Mutating a minibinder against a metalloendopeptidase

Target metalloendopeptidase: MEQHNDHRLREGYERLLERMQDGANELTWDNLQKDLDDAVAFEAELEEYTKDELALLRAWVERDLKDMRYYMADTGKQVASWLGIDIDGLSRRVAESLLSIADRSVVDRERFEDDLEAARADYCEGEMAAPGLMACVHCDAQVMLNEVSRLEPCHQCGHRYFYRFPNKIIET

Starting minibinder: SKEFERIMQYLKKKIRAAVYREDIPELKRILEELQDTLDATKDEAEKMMLYEVMQFVFIMIFKFKRLQ

Predicted starting complex, target first:
């Protein structure tokens, strides 16, 4: 019973994410939001998921897209610098893609920092999350998701809540 | 550790080249190498660096798939 719902929601999450990855629009935050709305509308037309299920899936995907935005605004830039990636050396399309999510004023950066603090414990056991690094709110145990997965209780302490990107910066 | 630094300098060059070429299959192979390195790494600071680099590669794959 639980595994049926788990597989069903995982598949729904993956389908939405794939539609987001295959979108043709310019890669901006506004367009990602629009593409997500379009993907949800498409899934609604298929009638394979209920309205409540689609609302959950949308919220989960949007949360992960927001985390991607936060990562690219700070930590991702530090990793890119460490890699020696020169934006002028990339194709114009790729360079614009890398900058579009982080192309914001001081106001957006200030709001991003506030959102990052508010996002601590944004993830809960039983929710779907995209691949990437997570940490337990209670014991800071590291969890790496290799694929879209339903979050399980912390393997170290059993706690239910998780966060991404704990304000750690790669110093080079 | 010296071995970790050597591996990371090697992977650094591979990641940079794959990003410039928008080479999604190579980026996926690099993720496997990063995972293997992570599995063999015990130092927490080195593990954190690996996690952050892996997250970058995940995001590059996402962006490049969208640009195709």
């Amino acid at each position: 019973m639980e595994q049926h719902n788990d597989h069903r929601l995982r598949e729904g999450y993956e389908r939405l994410l794939e539609r987001m990855q295959d979108g043709a629009n310019e890669l901006t935050w506004d367009n990602l939001q629009k593409d997500l709305d379009d993907a949800v509308a498409f899934e609604a037309e298929l009638e394979e998921y209920t309205k409540d299920e689609l609302a959950l899936l949308r919220a989960w995907v949007e949360r992960d897209l927001k985390d991607m935005r936060y990562y690219m605004a700070d930590t991702g830039k530090q990793v890119a610098s460490w890699l020696g990636i020169d934006i002028d050396g990339l194709s114009r399309r790729v360079a614009e893609s890398l900058l579009s999510i982080a192309d914001r004023s001081v106001v957006d950066r200030e709001r991003f920092e506030d959102d990052l603090e508010a996002a601590r414990a944004d993830y809960c056991e039983g929710e779907m999350a995209a691949p990437g690094l997570m940490a337990c709110v209670h014991c800071d145990a590291q969890v790496m998701l290799n694929e879209v997965s339903r979050l399980e209780p912390c393997h170290q302490c059993g706690h239910r809540y998780f966060y991404r990107f704990p304000n750690k910066i790669i110093e080079t | 550790s010296k071995e970790f630094e050597r591996i990371m300098q090697y992977l650094k060059k591979k990641i940079r080249a794959a990003v410039y070429r928008e080479d999604i299959p190579e980026l996926k192979r690099i993720l496997e190498e990063l995972q293997d390195t992570l599995d063999a790494t015990k130092d927490e600071a080195e593990k954190m660096m690996l996690y952050e680099v892996m997250q970058f590669v995940f995001i590059m794959i996402f962006k490049f798939k969208r640009l195709q």

All structures and binding outcomes here are computed predictions, not measurements.

Round 1. The starting binder receives K12V, E52Y, F62S and K65L. On the target, its K12 touches W82 and L83, its E52 meets Y71 and T75, its F62 lies against L17, M20, Q21 and M68, and its K65 reaches Q21. With these mutations in place, the binder is predicted to bind far worse. No reliable pose emerges to explain why, though losing the ring at 62 may contribute. The starting sequence remains the working design.

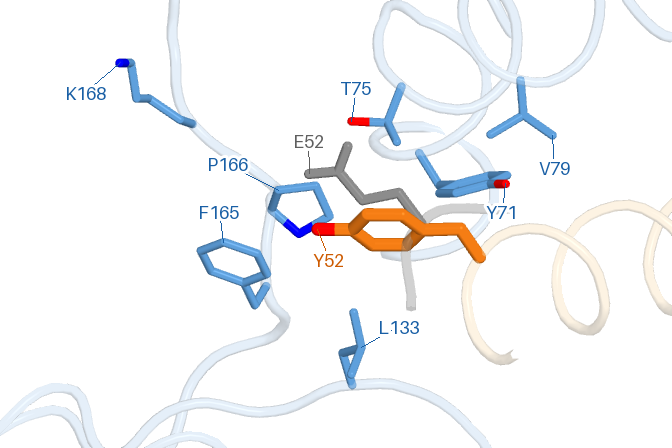
E52Y near target Y71, T75 and P166, with the old side chain gray, the new one orange and target residues blue. The close-ups each come from a single predicted structure, whose polar contacts are dashed; only those that persist from model to model count as bonds in the text.

Round 2. M48Q, Y51V, V53F and Q55E alter the binder's third helix. M48 and Y51 share target Q142, Y51 also covers target L133 and M144, and V53 and Q55 touch target W82 and Y71, respectively. This variant's modelled engagement fades sharply, and it is dropped. It cannot be placed with confidence, so the cause stays open.

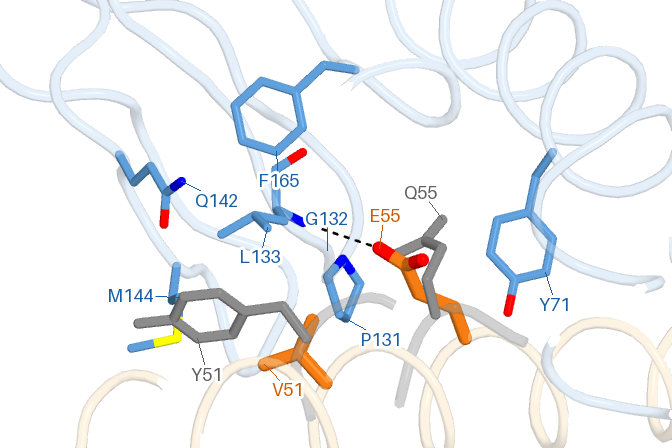
Y51V and Q55E with target Y71, L133, Q142 and M144.

Round 3. E52V and R66M remove two binder charges. E52 sits by target Y71 and T75, while R66 hydrogen-bonds to the target backbone at M20 and N25 and forms a salt bridge with D35. We'd expect stronger binding than the working design's, and both mutations are kept. V52 retains the backbone bond to target Y71 and meets P166, while M66 grazes target L17, M20, L32 and L65. Nonpolar side chains may suit these largely hydrophobic surroundings, but the two effects cannot be separated.

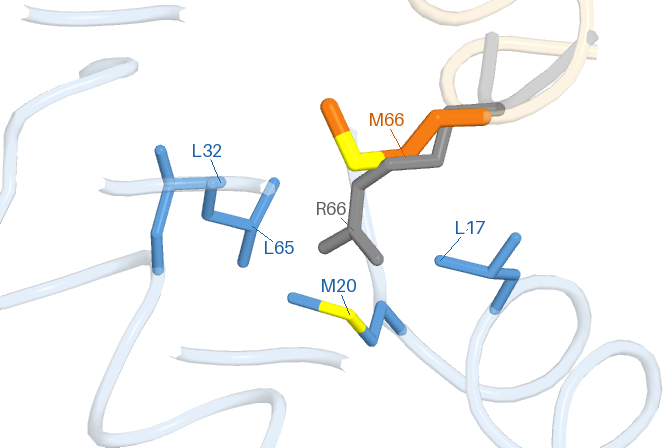
R66M near target L17, M20, L32 and L65, with the old binder laid onto the new pose.

Round 4. The mutations are M48T, M49F, F58R and M60V. Binder F58 rests on target P131, G132, L133 and M144; the three methionines, in order, brush target P166 and touch W82 and L98. Predicted binding trails that of the working design, which stands. F49 adds target I170, but R58 and V60 hardly reach their partners, so looser packing is a likely cost.

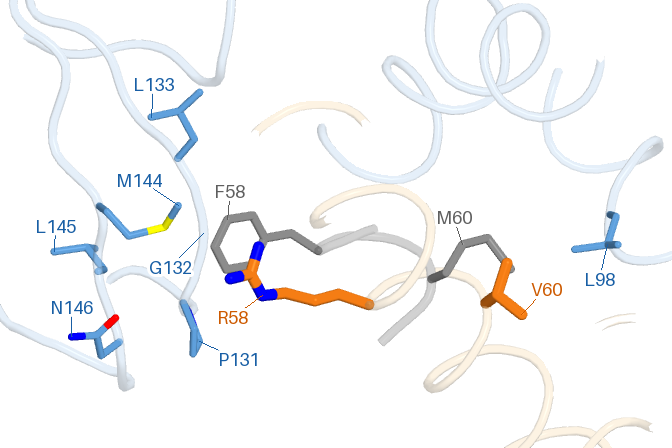
F58R and M60V with target L98, P131, G132 and M144.

Round 5. K12E, M49R, M66R and L67V come together. Binder K12 and M49 both touch target W82, M66 skims the patch around target M20, and L67 meets target R93. The computed outcome is a large loss of engagement, and nothing is kept. Without a trustworthy pose, one can only suspect that the new charges sit poorly beside nonpolar surfaces.

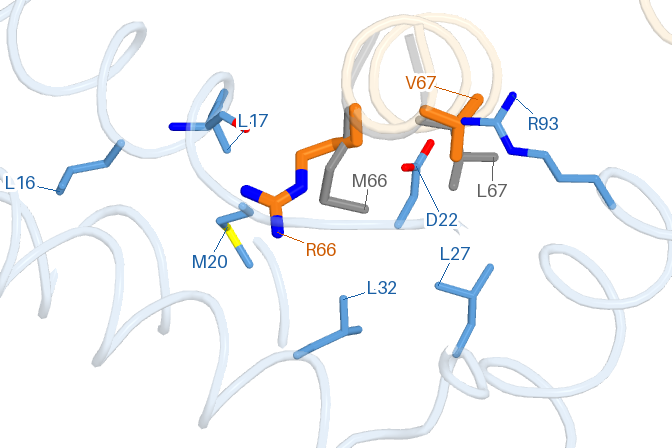
M66R and L67V near target M20, L27 and R93, with the variant laid onto the earlier design's pose.

Round 6. K42E changes a binder loop residue with no lasting target contact, and F58N replaces the ring lying on target P131, G132, L133 and M144. The pair renders the binder less sticky in the model and is set aside. Of those partners, N58 keeps only P131. Since E42 also makes no lasting contact, the missing ring is the likelier cause.

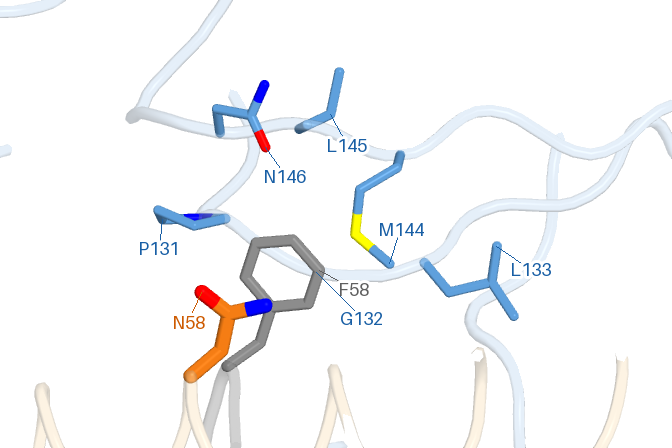
F58N beside target P131, G132, L133 and M144.

Round 7. The binder takes Y20E, Y51L, V52L and F58R. Y20 touches target I85, D86 and L90; Y51 hydrogen-bonds to target Q142; V52 meets target Y71 and P166; F58 covers the target's P131 patch. With these in place, the binder is predicted to bind worse, so the working design stays. E20 holds only target L90, and R58 only target P131 and G132. Removing three aromatic rings probably sacrifices too much packing.

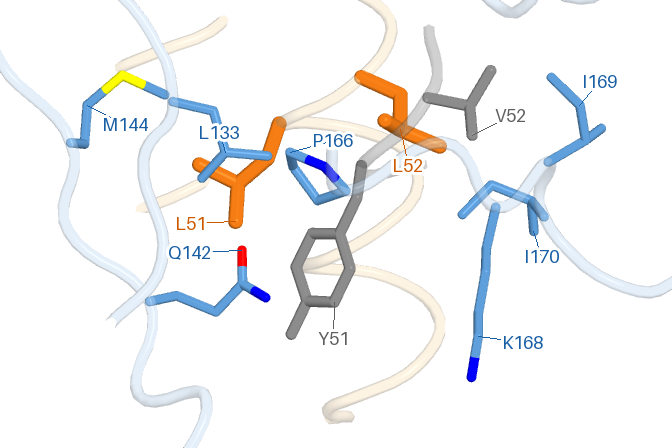
V52L and Y51L with target L133, Q142, M144 and P166.

Round 8. The mutations are V19I, M49F, Y51M and L67G. In that order, the old residues touch target I85, W82, the surface around L133 and Q142, and R93. Modelled engagement intensifies, and all four enter the working design. I19 stays on target I85, F49 spans target W82 and I170, and M51 keeps the tyrosine's packing partners without its hydrogen bond. G67 makes backbone hydrogen bonds with target L17 and M20. Broader packing or a more flexible helix end could each help.

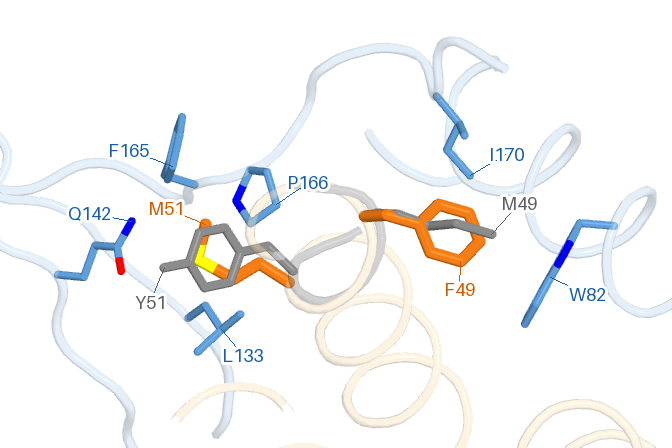
Y51M and M49F with target W82, L133, Q142 and I170.

Round 9. M51Y is paired with Q55E. Binder M51 lies on target L133, Q142, F165 and P166, and binder Q55 hydrogen-bonds to the backbone of L133 and F165. Expected binding is weaker than the working design's, and neither is kept. Y51 regains its bond to target Q142, but E55 loses the one to target F165. Glutamate cannot donate a hydrogen bond as glutamine does, which may matter here.

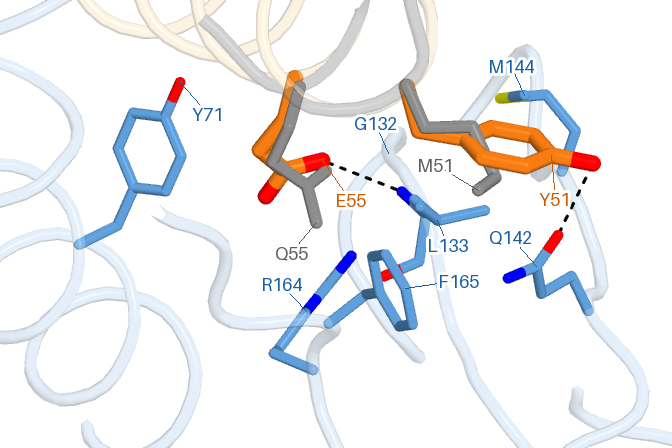
M51Y and Q55E with target Y71, L133, Q142 and F165.

Round 10. This round applies R16Y, I19V, F62I and F64A. Binder R16 and I19 sit near target I85, F62 contacts target Y13, L17, L65, M68 and A130, and F64 leans on target V94. Computed binding falls behind the working design's, so the set is discarded. Y16 settles on target G84 and I85, but V19 and I62 make only glancing contact and A64 has no stable partner. The smaller side chains probably leave the interface underfilled.

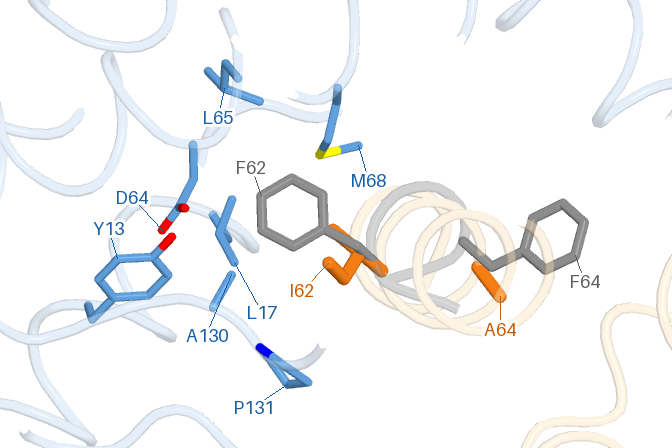
F62I and F64A with target Y13, L17, M68 and A130.

Round 11. Q55E now comes with G67L. Both old residues hydrogen-bond to the target backbone, Q55 at L133 and F165, and G67 at L17 and M20. The predicted result is a loss, leaving the working design unchanged. L67 lies against target R93 instead, and E55 again lacks the bond to target F165. This fits a preference for glutamine at 55, although the leucine may share the blame.

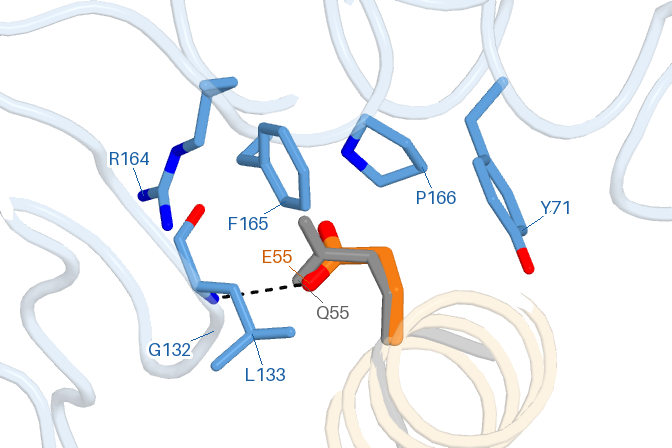
Q55E beside target Y71, L133 and F165.

Round 12. M8Y and M66D replace two binder methionines, the first on target W82 and the second on target L17 and M20. They leave the binder far less sticky in the model and are dropped. Y8 only brushes target W82, and D66 finds no lasting partner. Aspartate is costly to strip of water beside a hydrophobic patch, a plausible contributor alongside the looser contact at 8.

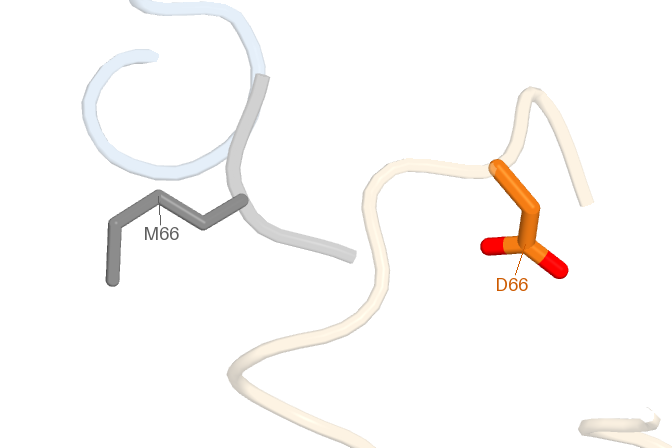
M66D, with the old binder laid onto the new pose and no target residue close enough to draw.

Round 13. D43K accompanies three reversions, M51Y, M66R and G67L. Binder D43 has no stable target contact, M51 covers the target's L133 patch, and M66 and G67 engage target L17 and M20. So mutated, the binder is predicted to bind far worse, and the working design holds. R66 recovers its salt bridge with target D35, yet binder Y20 loses its bond to target D86 and binder Q55 its packing on target L133. The result is consistent with methionine suiting 66 better, without isolating it.

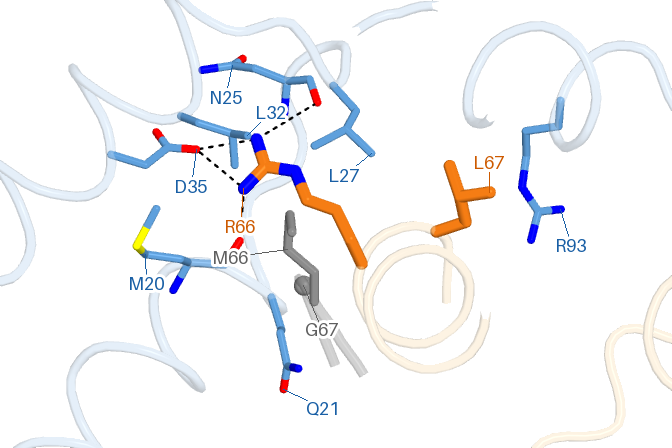
M66R and G67L with target M20, N25, D35 and R93.

Round 14. The mutations are E22Q and I59V. Binder E22 forms a salt bridge with target R93 and touches V94, while binder I59 sits among target M68, Y71 and M72. Predicted engagement remains about steady, and the pair is not adopted. V59 keeps the same partners, whereas Q22 disengages, suggesting that the salt bridge adds little.

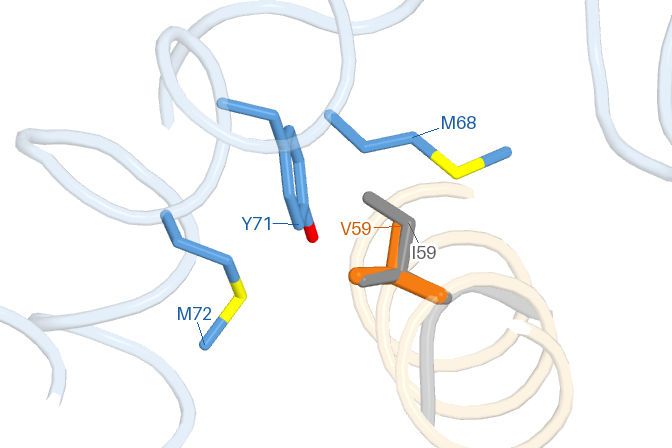
I59V among target M68, Y71 and M72.

Round 15. F58N is combined with G67L. Binder F58 covers target P131, G132 and M144, and G67 bonds to the backbone of target L17 and M20. We'd expect much weaker binding than the working design's, so both are rejected. N58 touches only target G132, and L67 makes no persistent contact. As in round 6, the lost ring is a likely factor.

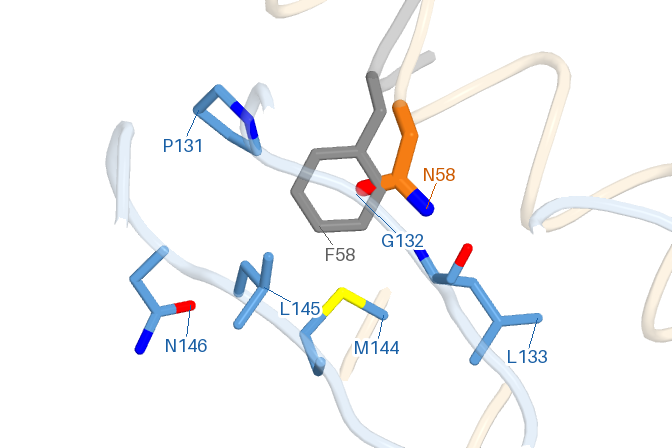
F58N near target P131, G132 and M144.

Round 16. The binder receives M51Y, I59V, K63I and G67L. M51 lies on the target's L133 patch, I59 meets target M68, Y71 and M72, K63 hydrogen-bonds to target S97 and touches I101, and G67 bonds to target L17 and M20. Predicted binding surpasses the working design's, and all four are kept. I63 nestles against target L27, L98 and I101, and L67 against target E26, L27, R93 and V94; Y51 and V59 stay on their patches. The other three mutations have each appeared without a gain, so I63 and L67 may form a joint hydrophobic surface, but K63I is never tested alone.

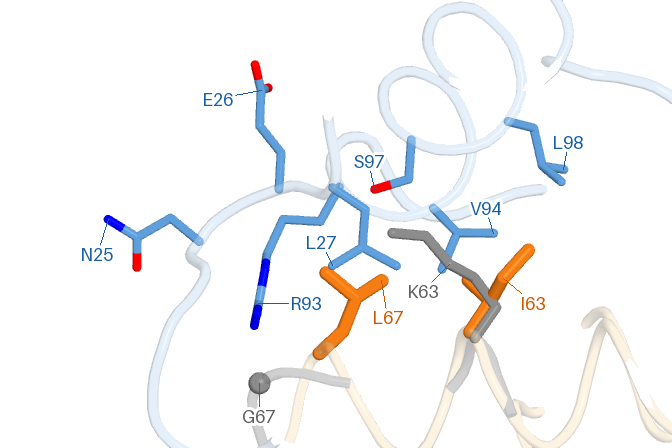
G67L and K63I near target L27, R93, V94 and L98, with the old binder laid onto the new pose.

The round 16 design is the best overall, with a confidently modelled interface and far better predicted binding than the start. It carries V19I, M49F, E52V, I59V, K63I and R66M.

Final design: SKEFERIMQYLKKKIRAAIYREDIPELKRILEELQDTLDATKDEAEKMFLYVVMQFVFVMIFIFKMLQ

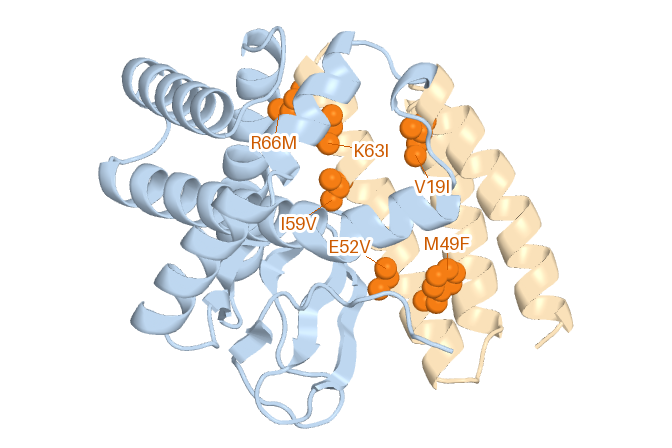
The whole final complex, with the target pale blue, the binder pale orange and side chains that differ from the start as orange spheres.

For this target, the predictions favor a largely hydrophobic face on the binder's third helix. At its center, binder F56, never mutated, contacts target residues from Y71 to I85. Phenylalanine is favored at 58, against target P131, G132 and M144, and, on thinner evidence, at 62, against target L32, L65 and M68. Binder M8, K12, F49 and V53 surround target W82, while I19 and Y20 cover target I85.

The predictions also favor nonpolar side chains at binder positions 52, 63 and 66, and glutamine over glutamate at 55, although every mutation is judged in combination. Position 51 accepts tyrosine or methionine, 59 isoleucine or valine, and 67 glycine or leucine depending on its neighbors. They argue against shrinking the rings at 58 and 62, placing charge at 58 or 66, and giving up nonpolar packing for a salt bridge.